Engineer: Which surface of the target does this minibinder cover? The target is a bacterial polymerase beta nucleotidyltransferase domain-containing protein, possibly just one domain of it.

Target sequence: MDLHPDHLAVVKDILKKRVSFAEVRAFGSRVTGKAQKHSDFDLVVVAEGPLASPLLSLLQGDFEESNLPFRVDVLDWHAISGRFQNLILKKYEVIQKAG

Starting binder, 94 residues: QDNRAKVRIIPHVDGDTHIYDVTVEFGDELESVSVRVGPVYVKIYIIRLDDGRFEYHIFVYVDGEAKSYVHVTAKSITVTVTSDGKARVEKHNN

The two are predicted to dock like this:
């Protein structure tokens, strides 16, 4: 995964605070080897069902308030289409196990 | 890679309406693009299909709050977002 370890640590701390119960997967350019310095970090939260409101918005807000030099965009696995799910399944990396 | 995917969002504002024309020239199976104009942030994931069309997944946030998720299939699209975060998508298949 194409990400500075210090930045990944910040991401993991935020994820642990908000969604420690869920598996979180990274996908997109930072996993496929096509990332640039300021490329988005794309994540999907995989829980047993759709995330309860406003959890996703709180998580996104925490990332926006972080000092990361790139955007972190977080999706709910149960809110995206099956085609999008299947594309993510082709290449992803688990960054948090469900706790 | 040397992948120079050309996904462009051209935003313009008409009153409380934000209009985004999305053009895709080439790219991988999955591309993304985002733009922020004032309080409105739009993230689009773009999935290339075998038939020359794309499946667009449009996420709209206003002041950091998730407001809309819409997905459509077309060659290109125009996304219209009002200030409350509601999105309407016009498809262009020419």
């Amino acid at each position: 995964m194409d990400l500075h370890p210090d930045h990944l640590a910040v991401v993991k701390d935020i994820l642990k605070k908000r969604v420690s119960f869920a598996e979180v997967r990274a996908f997109g350019s930072r996993v496929t080897g096509k990332a640039q310095k300021h490329s988005d970090f794309d994540l999907v939260v995989v829980a047993e069902g759709p995330l309860a409101s406003p959890l996703l918005s709180l998580l996104q807000g925490d990332f926006e308030e972080s000092n990361l030099p790139f955007r972190v965009d977080v999706l709910d696995w149960h809110a995206i289409s099956g085609r999008f799910q299947n594309l993510i399944l082709k290449k992803y990396e688990v960054i948090q196990k469900a706790g | 890679q040397d992948n120079r995917a050309k996904v462009r969002i051209i935003p313009h504002v008409d009153g409380d309406t934000h209009i985004y024309d999305v053009t895709v020239e080439f790219g991988d199976e999955l591309e993304s693009v985002s733009v922020r104009v004032g309080p409105v942030y739009v993230k689009i994931y773009i999935i290339r299909l075998d038939d020359g069309r794309f499946e667009y997944h449009i996420f709209v946030y206003v002041d950091g709050e998730a407001k809309s998720y819409v997905h459509v299939t077309a060659k290109s699209i125009t996304v219209t977002v009002t200030s409350d975060g509601k999105a309407r998508v016009e498809k262009h298949n020419n």

Analyst: The binder lays its strands and a loop across a mixed surface. The target offers an acidic cluster of Asp40, Asp42 and Asp73, a hydrophobic patch of Phe27, Leu75, Ile80, Phe84 and Leu87, and basic residues including Lys34, Arg71, Arg83 and Lys90. Every structure and outcome here is computed, and none comes from measurement. Each round is compared with the reference, the best design so far.

Engineer: What does E55Y do, in the binder's fifth strand?

Analyst: It is expected to hurt, so the start remains the reference. Binder Glu55 forms a salt bridge with target Arg83, whereas tyrosine only rests against that arginine. Losing the charge pair is a likely cause, though contacts with target Lys34 and Ser57 also disappear elsewhere.

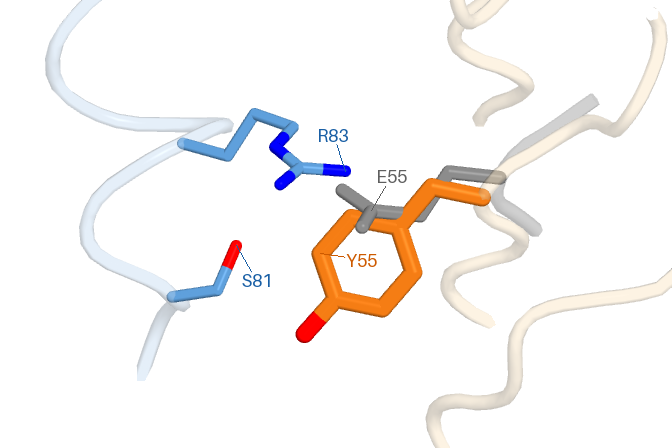
E55Y near target Ser81 and Arg83, with the old side chain in gray, the new one in orange and target residues in blue. Dashes in these pictures mark polar contacts in a single prediction; a bond that most other predictions lack is treated as absent in the text.

Engineer: And S34Y, in the third strand?

Analyst: It scores about level with the reference and is not kept. Binder Ser34 only grazes target Asp40 and Arg71. Tyrosine reaches far enough to lie against Arg71, but that brings no net predicted benefit.

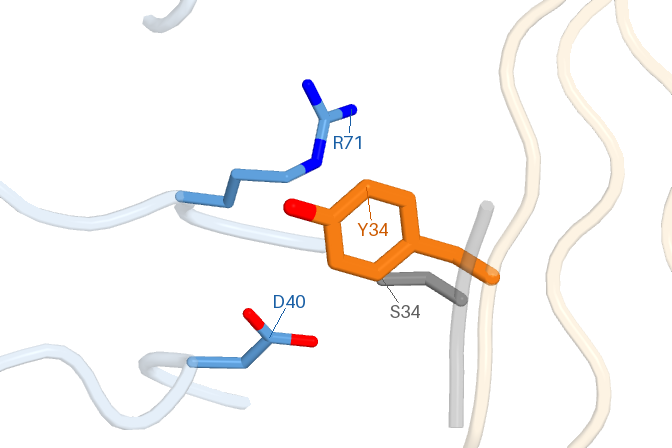
S34Y with target Asp40 and Arg71.

Engineer: What about D28H and E29R together, in the loop?

Analyst: The prediction hardly moves, and the reference stands. Binder Asp28 and Glu29 form salt bridges with target Lys34 and Lys90, respectively. His28 scarcely reaches Lys34, while Arg29 keeps a contact with target Leu87 but puts a positive charge near Lys90. These loop bridges seem to contribute little, as is common where water competes for the charges.

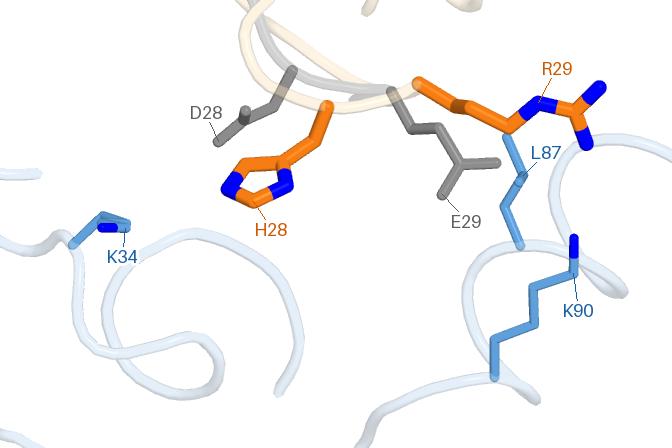
D28H and E29R with target Lys34, Leu87 and Lys90.

Engineer: How does Y45N fare, in the fourth strand?

Analyst: It is a large predicted loss. Binder Tyr45 sits against target Phe27, Leu75 and Phe84, and both touches and hydrogen-bonds to Asp42, linking the hydrophobic patch to the acidic cluster. The asparagine variant has no reliably modelled placement on the target. Its short polar side chain probably cannot fill the ring's space.

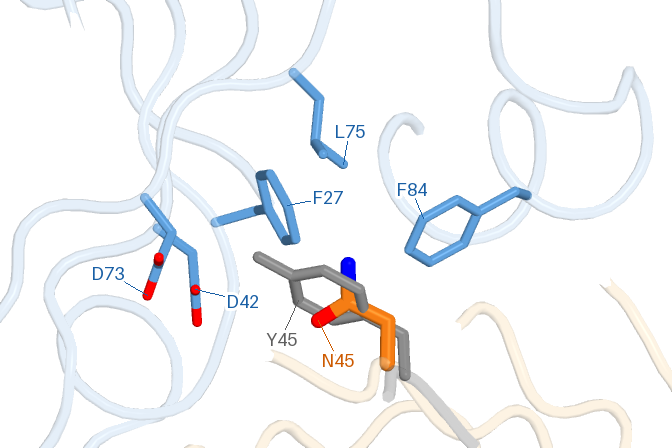
Y45N among target Phe27, Asp42, Asp73, Leu75 and Phe84.

Engineer: Suppose Y45M is paired with E55W?

Analyst: That design scores far below the reference. It gives up both Tyr45 and the Glu55 salt bridge to target Arg83, and its position is too uncertain to describe new contacts. Methionine is hydrophobic but has no ring or hydroxyl. That may matter, although the two changes cannot be separated here.

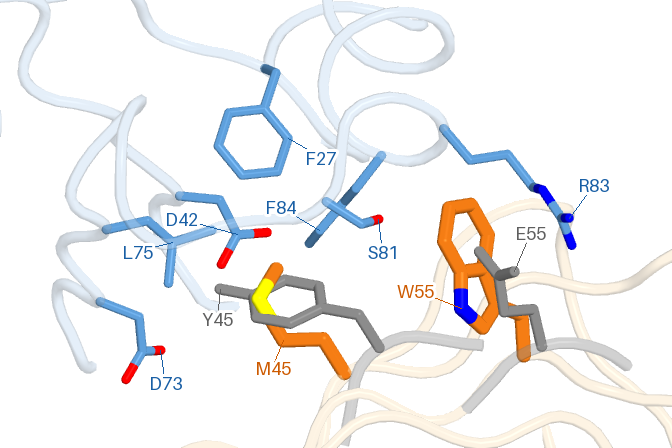
Y45M and E55W with target residues including Phe27, Asp42, Arg83 and Phe84.

Engineer: What happens with E31A, in the third strand?

Analyst: It is expected to make little difference and is not carried forward. Neither glutamate nor alanine holds a lasting contact with the target here. Binder Glu55 and His57 gain hydrogen bonds to target Ser81, and binder Asp28 stops resting against target Lys34, with no clear net effect.

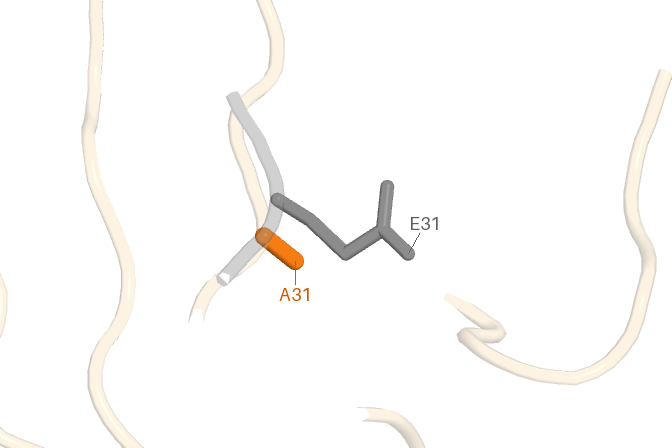
E31A, with no target residue near enough to be drawn.

Engineer: And K43I with Y61P?

Analyst: This is expected to be a weaker binder. Binder Lys43 forms salt bridges with target Asp40, Asp42 and Asp73, while isoleucine merely leans on Asp73. Binder position 61 has only glancing contact before and after. The binder also shifts, loosening the contacts of its Tyr41 and Tyr69. The missing charge could be responsible, but so could proline, which lacks the backbone NH used in strand pairing.

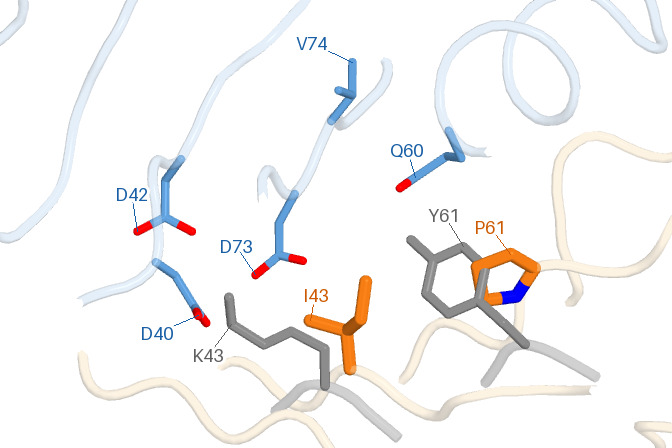
K43I and Y61P with target Asp40, Asp42, Gln60, Asp73 and Val74.

Engineer: What does H71T do, in the sixth strand?

Analyst: It is a predicted gain and becomes the reference. Binder His71 brushes target Ser81, and threonine has no persistent target contact. Elsewhere, hydrogen bonds appear from binder Glu55 to target Ser81 and from binder Tyr61 to target Gln60, while some packing against target Lys34 and Ile80 goes. Threonine generally suits strands, so the benefit may be indirect.

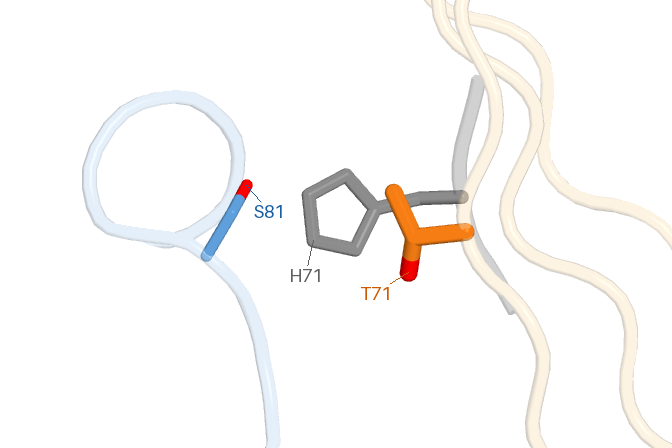
H71T beside target Ser81.

Engineer: With Thr71 in place, how do L30Y and A66I fare?

Analyst: Together they are expected to hurt badly, and neither is kept. Binder Leu30, in the loop, nestles against target Phe27 and Phe84. Tyrosine keeps Phe27 but trades Phe84 for Gly28 and Leu87. Binder position 66 loses its faint touch on target Ser57, and the hydrogen bond to target Gln60 goes too. The ring may fit poorly at position 30, but this pair alone cannot establish that.

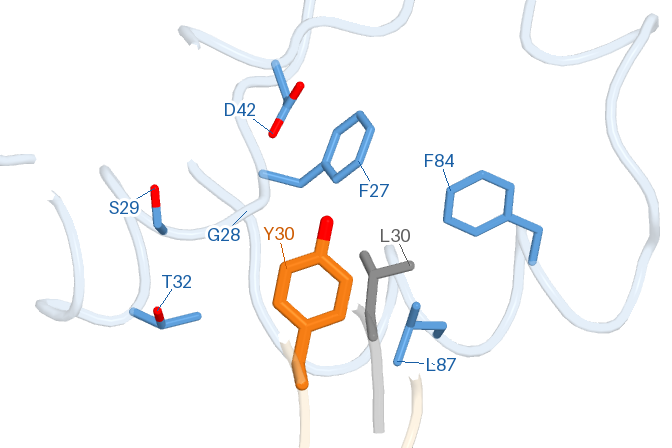
L30Y with target residues including Phe27, Gly28, Phe84 and Leu87.

Engineer: What about I47Y with H57F?

Analyst: The pair scores above the reference, and both changes carry forward. Binder Ile47 lies against target Arg83, Phe84 and Leu87; tyrosine keeps Leu87 and hydrogen-bonds to Lys90. Binder His57 touches target Ser81 and Phe84, whereas phenylalanine covers Arg83, Phe84 and Leu87. Binder Phe59 also gains target Ile80 and Phe84, though binder Glu29, Leu49 and Glu55 each give up an interaction. Phe57 plausibly takes over the helix surface while Tyr47 reaches a polar partner, but neither can be credited alone.

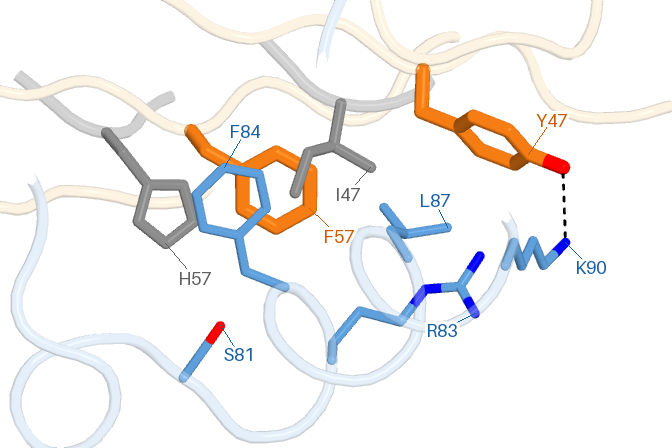
I47Y and H57F with target Ser81, Arg83, Phe84, Leu87 and Lys90.

Engineer: How does K43H compare with that design?

Analyst: It is a predicted loss, so the binder keeps Lys43. Histidine hydrogen-bonds to target Asp40 and Asp73 and rests against the latter, but the salt bridges are gone. It is shorter than lysine and mostly uncharged at neutral pH, which suggests that hydrogen bonds cannot replace a positive charge in this cluster.

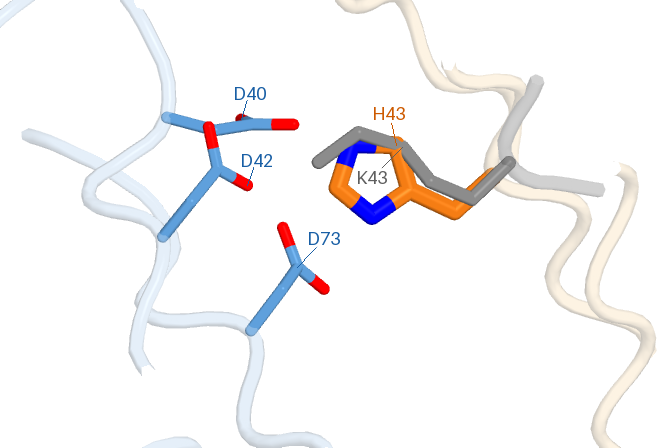
K43H with target Asp40, Asp42 and Asp73.

Engineer: And Y45L?

Analyst: It is expected to be a far weaker binder. As with asparagine and methionine, no trustworthy arrangement of the complex emerges. Leucine could in principle suit target Phe27, Leu75 and Phe84, but it cannot hydrogen-bond to Asp42. Hydrophobicity alone appears insufficient, though these variants do not distinguish the value of tyrosine's ring from that of its hydroxyl.

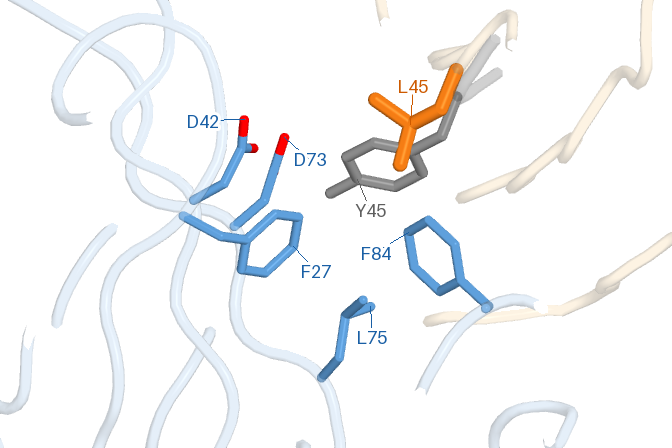
Y45L among target Phe27, Asp42, Asp73, Leu75 and Phe84.

Engineer: What does F26V do, in the binder's loop?

Analyst: It is expected to help, and it joins the reference. Neither phenylalanine nor valine stays in contact with the target, so the contacts do not explain the result. An effect on the loop's own shape is one possibility.

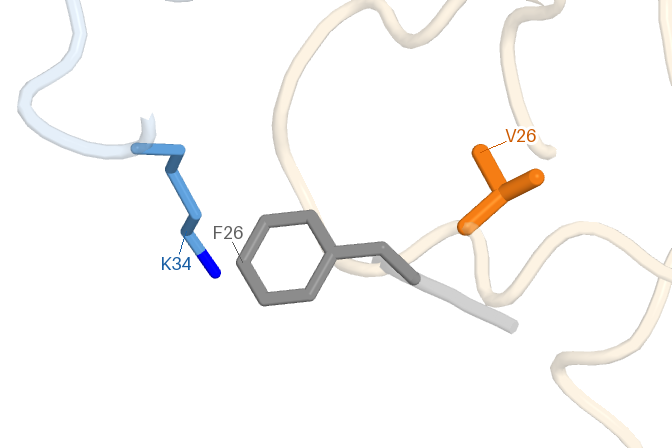
F26V with target Lys34.

Engineer: How about S34Q combined with Y47E?

Analyst: That scores below the reference and is dropped. Binder position 34 only skims target Asp40 either way. Glu47 still touches target Leu87, but it loses tyrosine's hydrogen bond to Lys90 and forms no salt bridge in its place. Glutamate's shorter reach may be the reason, although the changes are not tested separately.

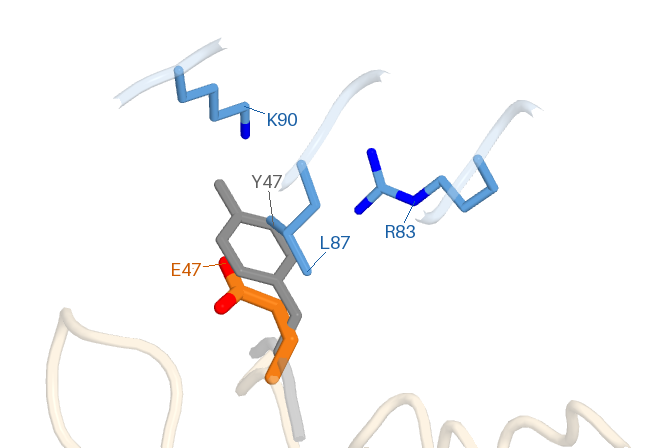
Y47E with target Arg83, Leu87 and Lys90.

Engineer: What happens with L30F?

Analyst: It brings a large predicted loss, so the binder keeps Leu30. Like tyrosine, phenylalanine meets target Phe27 and Gly28 and leaves Phe84. The hydrogen bonds from binder Tyr45 to target Asp42 and from binder Tyr47 to target Lys90 also vanish. Binder Ser32 picks up Asp42 and Tyr47 picks up Phe84, apparently without compensating. This single change supports the inference that a ring here is too bulky or the wrong shape.

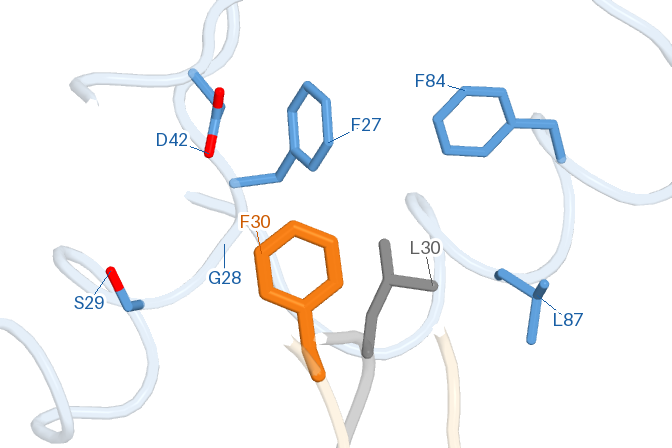
L30F with target residues including Phe27, Gly28, Asp42 and Phe84.

Engineer: And E31Q with K43Q?

Analyst: They are expected to hurt, and the reference stands. Binder Gln31 gains only a faint touch on target Lys34. Gln43 hardly reaches the aspartates with which lysine forms salt bridges. Since position 31 tolerates alanine and every design lacking Lys43 scores lower, the lost positive charge is the likelier cause.

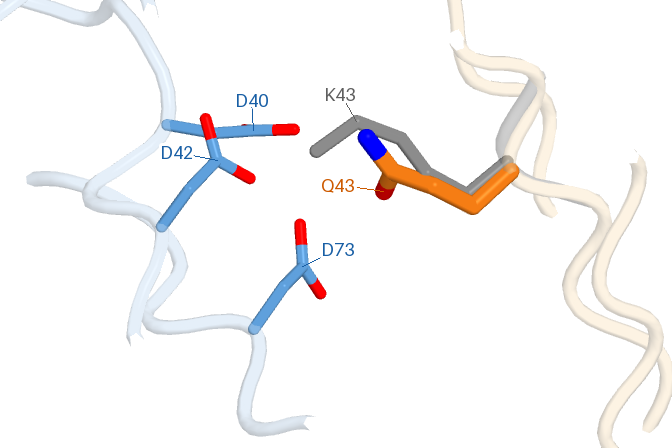
K43Q with target Asp40, Asp42 and Asp73.

Engineer: Which design is best overall?

Analyst: The one carrying F26V, I47Y, H57F and H71T. It scores far above the start, and its interface is predicted with confidence.

Its sequence: QDNRAKVRIIPHVDGDTHIYDVTVEVGDELESVSVRVGPVYVKIYIYRLDDGRFEYFIFVYVDGEAKSYVTVTAKSITVTVTSDGKARVEKHNN

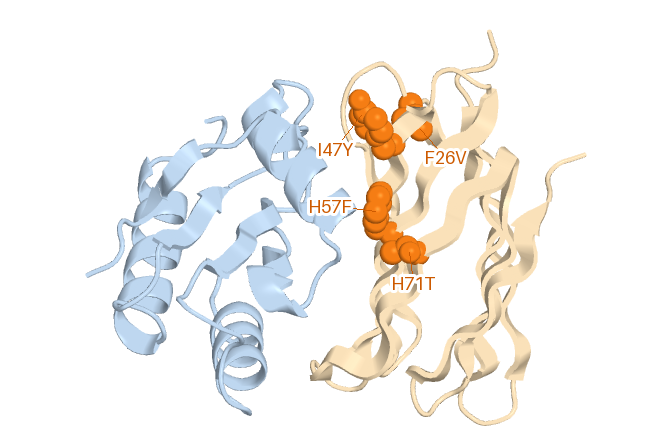
The whole final complex, with the target in pale blue, the binder in pale orange and side chains that differ from the start as orange spheres.

Engineer: So what does this target want from a binder?

Analyst: The predictions favor a positive charge with reach, binder Lys43, in the acidic cluster. They favor Tyr45 spanning target Asp42 and the hydrophobic patch, and an aliphatic Leu30 against target Phe27 and Phe84. Along the target's helical stretch from Arg83 to Lys90, they favor the aromatic pair Tyr47 and Phe57. Binder Val26 and Thr71 are preferred without steady target contact. Binder Arg36, Tyr41, Phe59 and Tyr69 also line the modelled interface, but no round varies them.

The predictions argue against replacing the binder's Tyr45, removing the charge at position 43, putting an aromatic ring at position 30, or trading Glu55 and its salt bridge to target Arg83 for an aromatic side chain.